A leucine ringed by small serine, glycine and alanine residues marked the middle of the site on the target, a PTS EIIA type-2 domain-containing protein from Lacticaseibacillus.

Target sequence: MFALLKKQVLVNVELKDPSELTAIAKVASFAGEKLDLASQTLRSGFLASEASGARIVSGHIALTHASSPDVKKVEVVIVNFDAAIAWGENAQVDTVVGVIVPESADTDAAMQAVLGKLESWKA

Starting minibinder, 91 residues: MKKELKELINLLEKLAGVPDKDIEKYLIKFFDKVRKVIKLKKKGKYSKKEFEKQFKEIMKDFDDKMSKKYKRFDDEFIEDILELLFLIMKN

A model of the two together, with the target as the first chain:
Amino acid sequence: MFALLKKQVLVNVELKDPSELTAIAKVASFAGEKLDLASQTLRSGFLASEASGARIVSGHIALTHASSPDVKKVEVVIVNFDAAIAWGENAQVDTVVGVIVPESADTDAAMQAVLGKLESWKA
Amino acid sequence: MKKELKELINLLEKLAGVPDKDIEKYLIKFFDKVRKVIKLKKKGKYSKKEFEKQFKEIMKDFDDKMSKKYKRFDDEFIEDILELLFLIMKN
Repeated sequence: MFALLKKQVLVNVELKDPSELTAIAKVASFAGEKLDLASQTLRSGFLASEASGARIVSGHIALTHASSPDVKKVEVVIVNFDAAIAWGENAQVDTVVGVIVPESADTDAAMQAVLGKLESWKA
Repeated sequence: MKKELKELINLLEKLAGVPDKDIEKYLIKFFDKVRKVIKLKKKGKYSKKEFEKQFKEIMKDFDDKMSKKYKRFDDEFIEDILELLFLIMKN
């Protein structure tokens, strides 16, 4: 089956105090609202993902993940910010992709699938 | 490192206008738990799923405490603590 991952997109977001932390909090809030999930739990998952190492895609996209028992399939949120955000050791990003993974699923496989879809979504 | 963390927490509490030894003790324990979980992950003692579960449990307790026992502290204070947490995570 060729079914695409569904994504939720929020564009041109302004953060008062742009930082990796405030961006993660915004992504968690957006995902929580759209998917009816606990934002604090998602924030903690995204923070845990960043503690394991930042993942930068195409030089300006941060890719992060959180596991959730409340999703049945991989869910994707994409948040575009109106200013560059310092990320990890020396990256600047304007977009954060949050991948919410079912607890039963393979996180690495989900992240690889999302990476493949990101190239098609840029078109 | 532990001494420096206590000094940073004390400074943040003074800047927020909060002379409360109880929250100081809690925050020191909170940061100690986070550092230990991160250290175990770096040593290979936790899988990614086990690390994320432990980290989320620590953060759930923090969120519950800040929303209930320490609800007098505003979002700006909470954000400052999370920024300190993030600095510790990067080291």

That leucine, target Leu47, lay against binder Phe55 from helix 3 and Phe86 from helix 4. Around it, binder Lys48, Asp63 and Lys90 formed salt bridges with target Asp108, Arg43 and Glu20, respectively. Each trial altered the working design, meaning the best design up to that point, and was compared with it. All structures and effects on binding were computed, and none was tested experimentally.

## Trial 1: Met59Trp

Binder Met59, in helix 3, rested against target Ser44. Met59Trp reduced predicted target engagement relative to the starting design. The variant could not be placed reliably on the target, perhaps because a rigid indole fitted less easily than flexible methionine.

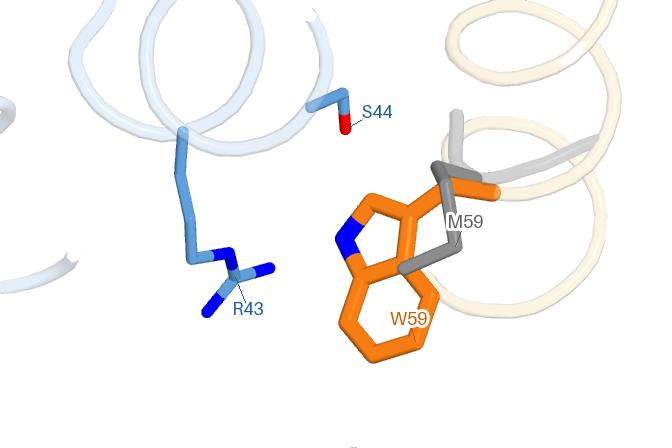
Met59Trp laid onto the earlier design's pose, with the old side chain gray, the new one orange, and target Arg43 and Ser44 blue. In every panel, a dashed line is a polar contact in that particular model; some don't hold up in repeat predictions, and the text doesn't count them.

## Trial 2: Glu79Ile+Glu83Leu

In binder helix 4, Glu79 grazed target Leu21 and Glu83 packed against it. What Glu79Ile+Glu83Leu did was leave predicted binding about as it was. Both new side chains only brushed Leu21, with Ile79 also skimming target Ala25 and Arg43, so they probably buried little surface. Neither was kept.

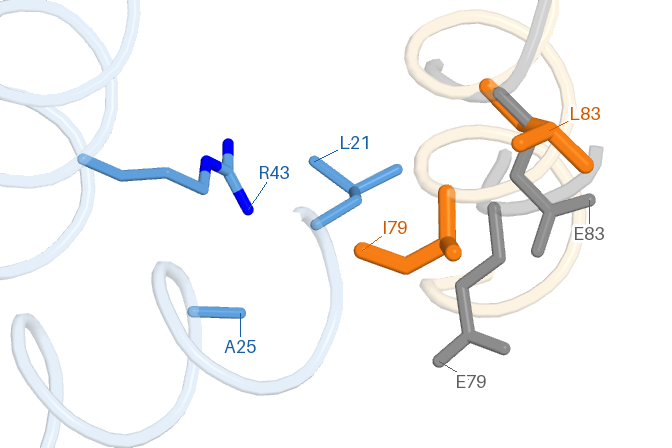
Glu79Ile+Glu83Leu with target Leu21, Ala25 and Arg43.

## Trial 3: Lys41Phe+Leu82Met

Binder Lys41, in helix 2, just reached target Ser52, while binder Leu82 lay against target Leu21. The bottom line on Lys41Phe+Leu82Met was improved predicted binding, and both were carried forward. Phe41 settled against Ser52, and Met82 reached target Arg43. Either might have added useful packing, but their shares were not separated.

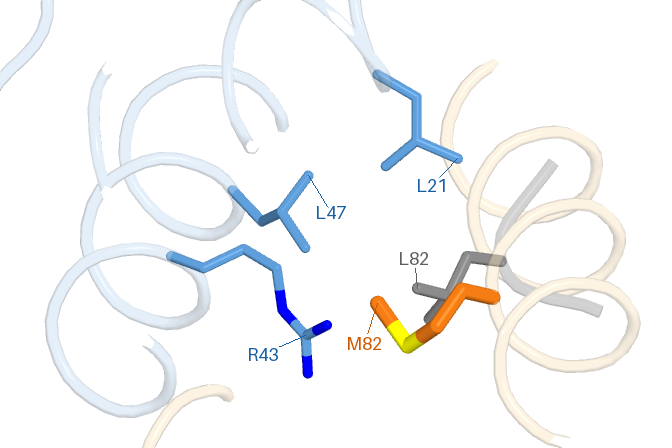
Leu82Met with target Leu21, Arg43 and Leu47.

## Trial 4: Phe41Thr+Phe55Val

Binder Phe41 touched target Ser52, and binder Phe55 covered target Leu47 and Ala48. Following Phe41Thr+Phe55Val, modelled affinity fell sharply. No dependable complex emerged. Short, branched side chains probably could not cover what the rings had covered.

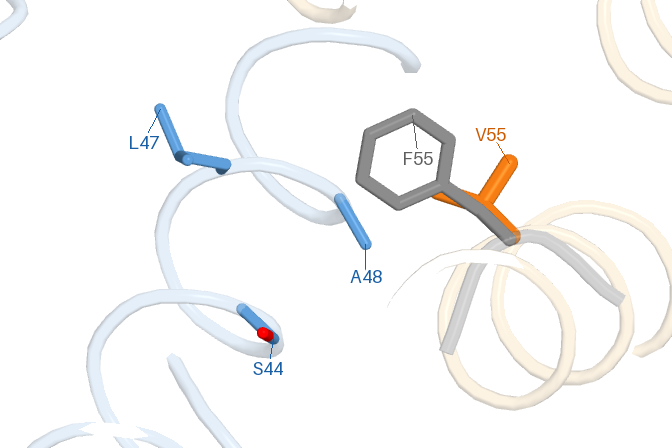
Phe55Val with target Ser44, Leu47 and Ala48.

## Trial 5: Phe55Tyr+Asp63Tyr

Binder Phe55 sat on target Leu47 and Ala48. Farther along helix 3, Asp63 touched target Gln40 and hydrogen-bonded to target Ser44. With Phe55Tyr+Asp63Tyr swapped in, the design ended up a much weaker predicted binder. Its placement was uncertain. Burying a hydroxyl against nonpolar residues can be costly, although this pair alone could not assign blame.

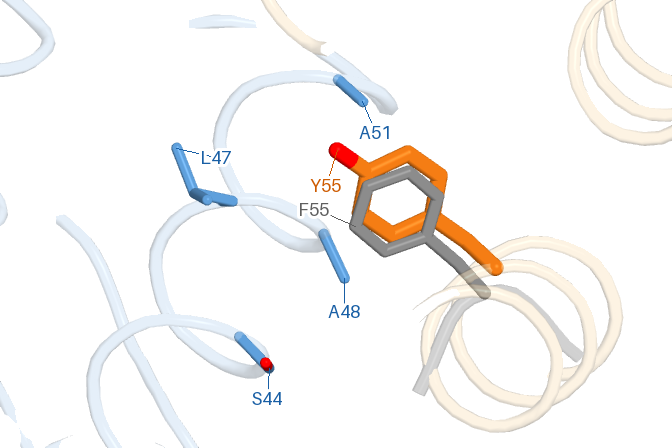
Phe55Tyr with target Ser44, Leu47, Ala48 and Ala51.

## Trial 6: Asp63Tyr

Here Asp63Tyr came alone, replacing the binder carboxylate beside target Gln40 and Ser44. The variant was expected to bind more weakly than the working design. It had no convincing docked position, and losing the hydrogen bond may have mattered here. The drop was smaller than in trial 5, suggesting that Tyr55 had done additional harm.

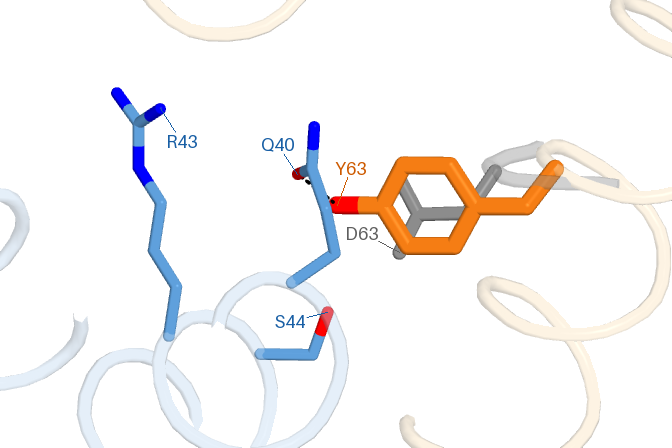
Asp63Tyr with target Gln40, Arg43 and Ser44.

## Trial 7: Glu79Leu

Binder Glu79 made no lasting contact with the target. The effect of Glu79Leu was to reduce computed target engagement. No reliable bound arrangement was found, and the contacts did not explain the loss.

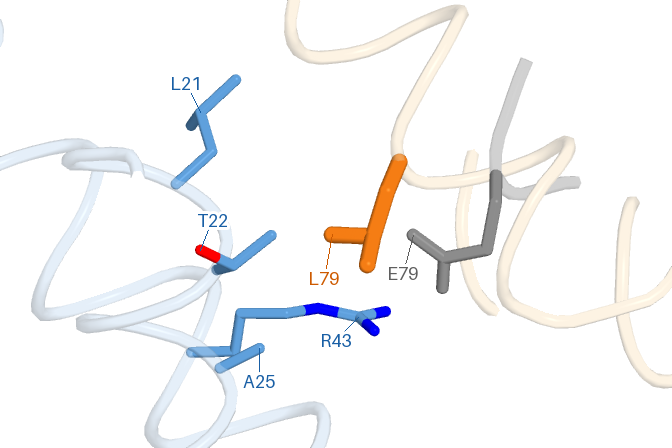
Glu79Leu with target Leu21, Thr22, Ala25 and Arg43.

## Trial 8: Met89Tyr

Binder Met89, near the end of helix 4, nestled against target Leu47 and Ala51. What Met89Tyr did was greatly reduce predicted binding. The complex became ill defined, possibly because a stiff ring with a polar tip could not follow this nonpolar surface as methionine had.

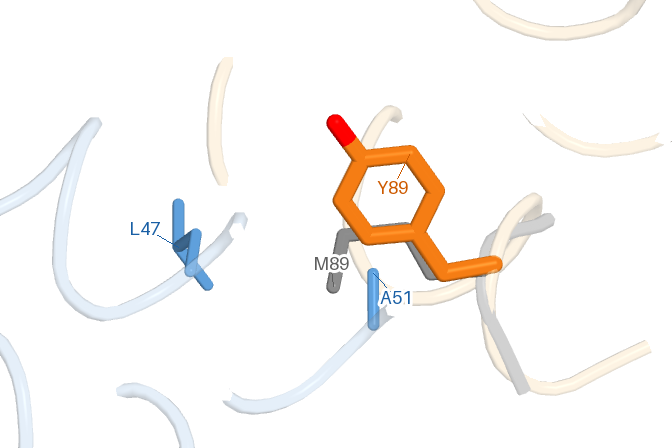
Met89Tyr with target Leu47 and Ala51.

## Trial 9: Glu52Met+Lys90Phe

Binder Glu52, in helix 3, touched target Ala48 and hydrogen-bonded to target Ser52 and His65. Binder Lys90 paired with target Glu20. The verdict on Glu52Met+Lys90Phe was far poorer predicted binding. The variant lacked a trustworthy placement. Neither nonpolar replacement could supply the old polar interactions, a plausible cause.

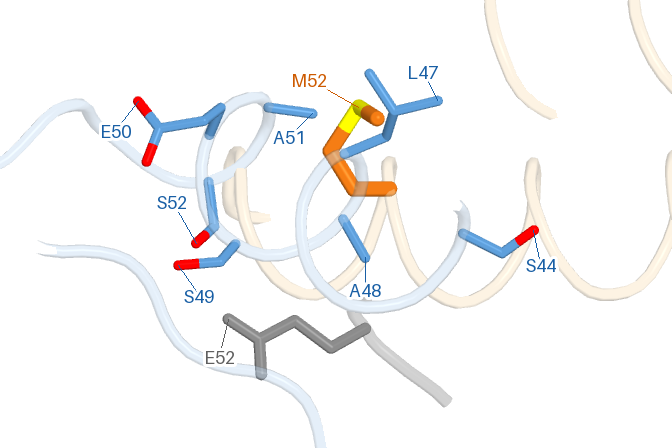
Glu52Met laid onto the earlier design's pose, with target residues including Leu47, Ala48, Ala51 and Ser52.

## Trial 10: Phe86Leu

Binder Phe86 contacted target Glu20, Leu21 and Leu47. Following Phe86Leu, modelled affinity increased, and the substitution was kept.

Leu86 packed only against Glu20, but helix 3 changed partners. Binder Lys48 formed a salt bridge with target Asp108, and binder Lys49 hydrogen-bonded to the backbone of target Pro102 and Glu103, while several contacts with target Ser52 disappeared. The smaller side chain may have let the binder settle differently, with benefits away from the substitution itself.

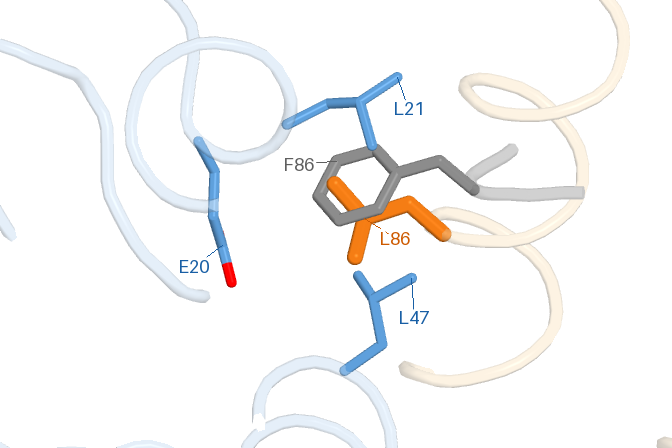
Phe86Leu with target Glu20, Leu21 and Leu47.

## Trial 11: Phe55Tyr+Leu86Phe

Binder Phe55 now lay on target Ser44, Leu47 and Ala48, and binder Leu86 on target Glu20. Swapping in Phe55Tyr+Leu86Phe gave a far weaker predicted binder. No clear binding mode remained. The pair undid the previous gain and again brought a hydroxyl to a largely nonpolar patch, so both probably contributed.

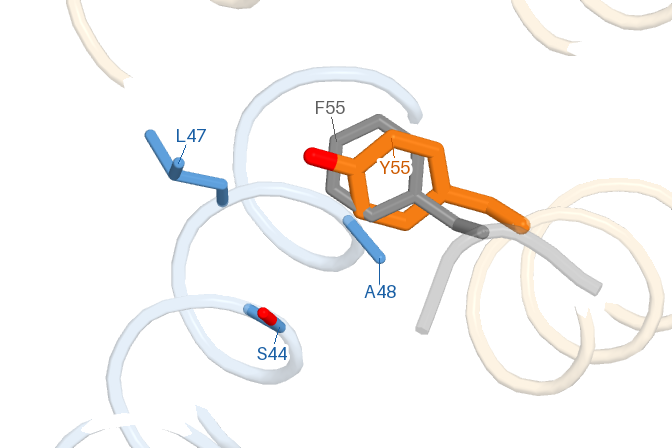
Phe55Tyr with target Ser44, Leu47 and Ala48.

## Trial 12: Lys48Tyr+Glu52Gln

Binder Lys48 paired with target Asp108. Binder Glu52 fitted among target Gly45, Ala48 and Ala66, hydrogen-bonding to the side chain and backbone of target Ser67. The Lys48Tyr+Glu52Gln variant was expected to show weaker binding than the working design.

Tyr48 packed against and hydrogen-bonded to target His65, while Gln52 bonded to the target Gly45 backbone. These contacts apparently did not repay the loss of the salt bridge, the Ser67 bonds and the link from binder Lys49 to target Pro102.

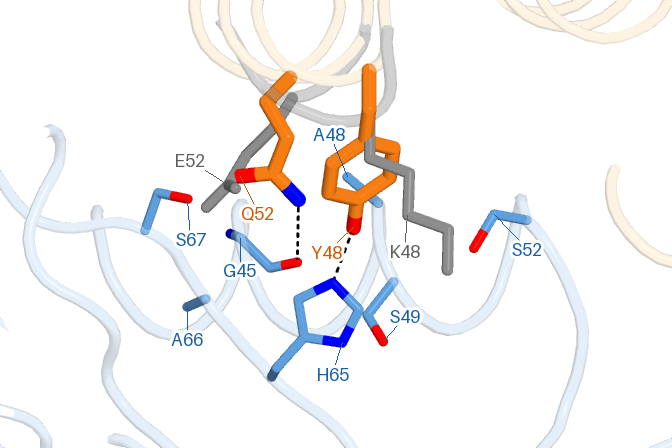
Lys48Tyr+Glu52Gln with target residues including Gly45, Ala48, His65 and Ser67.

## Trial 13: Phe55Asp+Met82Gln

Binder Phe55 covered target Ser44, Leu47 and Ala48, and binder Met82 by now leaned on target Leu21. Phe55Asp+Met82Gln greatly reduced predicted target engagement. The binder found no well-defined seat. Both substitutions offered polar groups to leucines, which probably could not compensate them for giving up water.

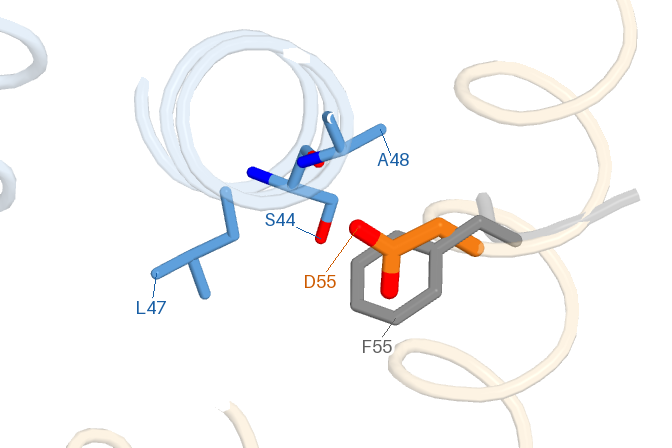
Phe55Asp laid onto the earlier design's pose, with target Ser44, Leu47 and Ala48.

## Trial 14: Lys56Ala+Lys90Arg

Binder Lys56, in helix 3, touched target Thr41 and hydrogen-bonded to the target Ser67 backbone. Binder Lys90 paired with target Glu20. What Lys56Ala+Lys90Arg did was reduce modelled binding.

Ala56 touched target Ser44. Arg90 kept the salt bridge, touched target Gly88 and bonded to the target Glu50 backbone. However, the binder shifted, losing its links to target Asp108, Pro102 and Glu103, which probably outweighed the local gains.

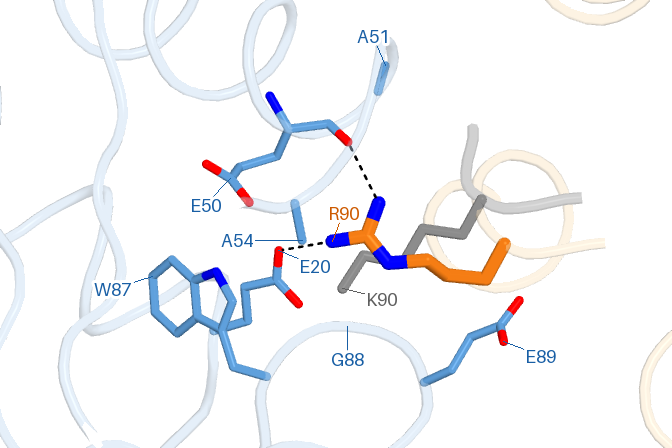
Lys90Arg with target residues including Glu20, Glu50 and Gly88.

## Trial 15: Lys56Ser+Asp63Gln

Binder Lys56 reached target Thr41 and Ser67, while binder Asp63 formed a salt bridge with target Arg43. The bottom line on Lys56Ser+Asp63Gln was much poorer predicted binding. The docking was unreliable. Serine was probably too short to reach Ser67, and glutamine lacked the charge for a salt bridge, so either could have mattered.

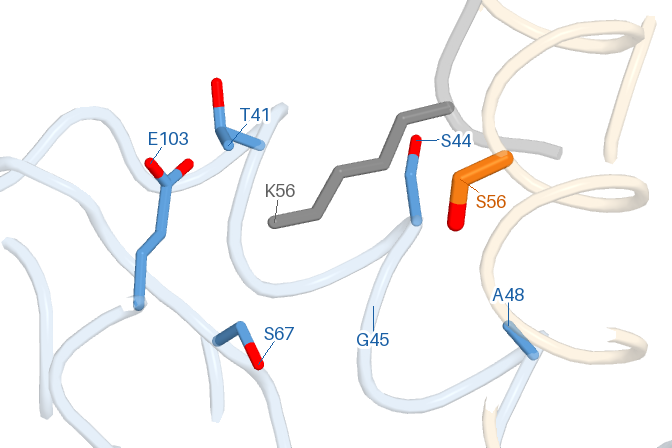
Lys56Ser with target residues including Thr41, Ser44 and Ser67.

## Trial 16: Asp63Tyr+Lys90His

Binder Asp63 and Lys90 held salt bridges with target Arg43 and Glu20, respectively. Following Asp63Tyr+Lys90His, computed affinity increased, and both entered the working design.

Tyr63 lay against target Gln40. His90 hydrogen-bonded to Glu20 and packed against it and target Gly88. Binder Ile38 and Phe55 also gained contact with target Ala51, so closer packing may have compensated for the salt bridges. Asp63Tyr alone had fared worse in trial 6, but binder position 86 had changed since then, so His90 could not take sole credit.

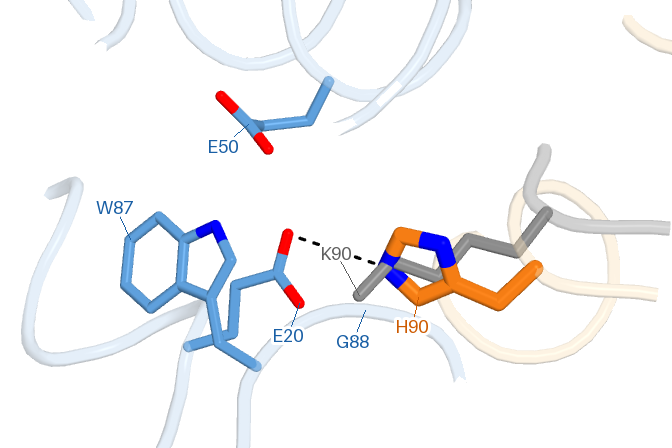
Lys90His with target Glu20, Glu50, Trp87 and Gly88.

## Trial 17: Lys48Ser+Leu86Ile

Binder Lys48 paired with target Asp108 but also lay near the positive charge of target Arg55. Binder Leu86 touched target Glu20 and Leu21. With Lys48Ser+Leu86Ile swapped in, the design ended up a stronger predicted binder, and both were kept.

Ser48 hydrogen-bonded to Asp108 and touched target Thr107. Ile86 stayed against Glu20, and binder His90 gained contact with target Glu50. Serine may have relieved charge repulsion while preserving a polar link, though its effect was not isolated.

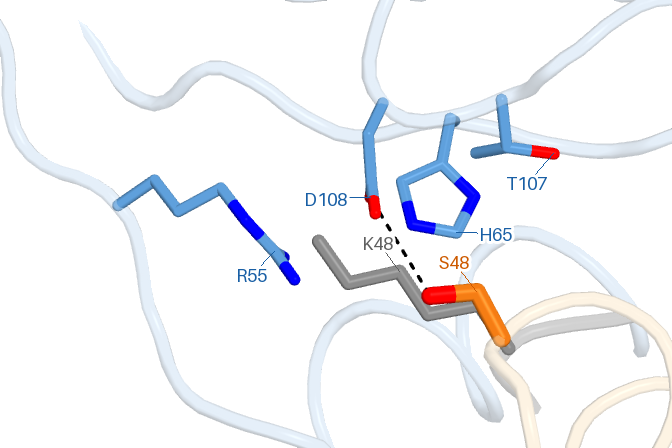
Lys48Ser with target Arg55, His65, Thr107 and Asp108.

## Trial 18: Met59Trp

Binder Met59 now only brushed target Ser44. The Met59Trp variant was expected to bind far more weakly than the working design. Trp59 reached target Leu47, but binder Met82 moved from target Leu21 to Leu47, and binder Phe51 and Glu83 lost contact with target Ala48 and Ser19, respectively. As in trial 1, the indole was probably too bulky.

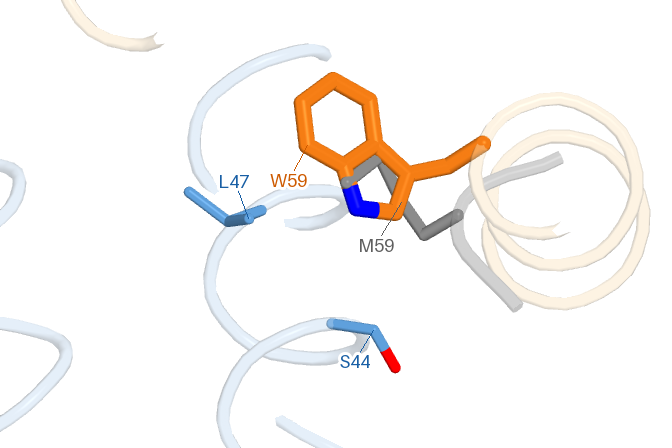
Met59Trp with target Ser44 and Leu47.

## What the predictions favored

The best design came from trial 17 and was predicted to bind far better than the start, with a confidently modelled interface. It carried Lys41Phe+Lys48Ser+Asp63Tyr+Leu82Met+Phe86Ile+Lys90His.

Final sequence: MKKELKELINLLEKLAGVPDKDIEKYLIKFFDKVRKVIKLFKKGKYSSKEFEKQFKEIMKDFYDKMSKKYKRFDDEFIEDIMELLILIMHN

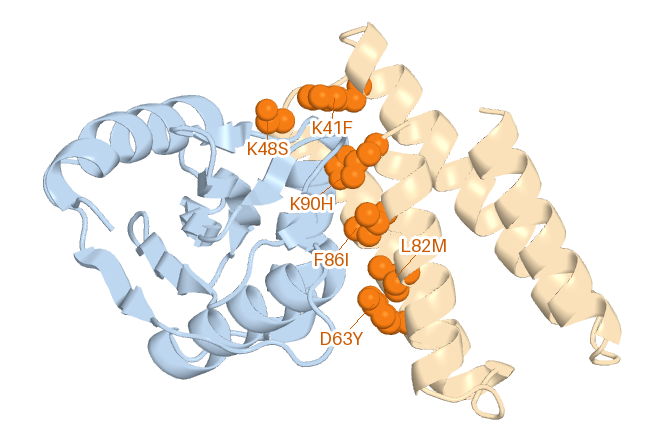
The whole final complex, with the target pale blue, the binder pale orange and side chains differing from the start as orange spheres.

At the center, the predictions favored nonpolar cover for target Leu47, Ala48, Ala51 and Ser52, supplied by binder Phe51, Phe55 and Met89 with Ile38 and Phe41 alongside. Binder Met82 and Glu83 covered target Leu21, and binder position 86 did better with a medium aliphatic side chain than with phenylalanine.

Around this patch, they favored hydrogen-bonding groups of suitable reach: binder Glu52 and Lys56 for target Ser67, binder Lys49 for the backbone of target Pro102 and Ala105, binder Ser48 for target Asp108, and binder His90 for target Glu20. Much of this evidence came from paired substitutions or from contacts alone, and binder Tyr63 was not among the main final contacts.

The predictions argued against tryptophan at binder position 59, leucine at 79 and tyrosine at 89. Every variant that replaced binder Phe55, took the charge from Glu52 or shortened Lys56 also fared worse, always alongside another substitution. The favored binder kept a plain phenyl ring on the target's central leucine and surrounded it with moderate bulk and well-placed hydrogen bonds.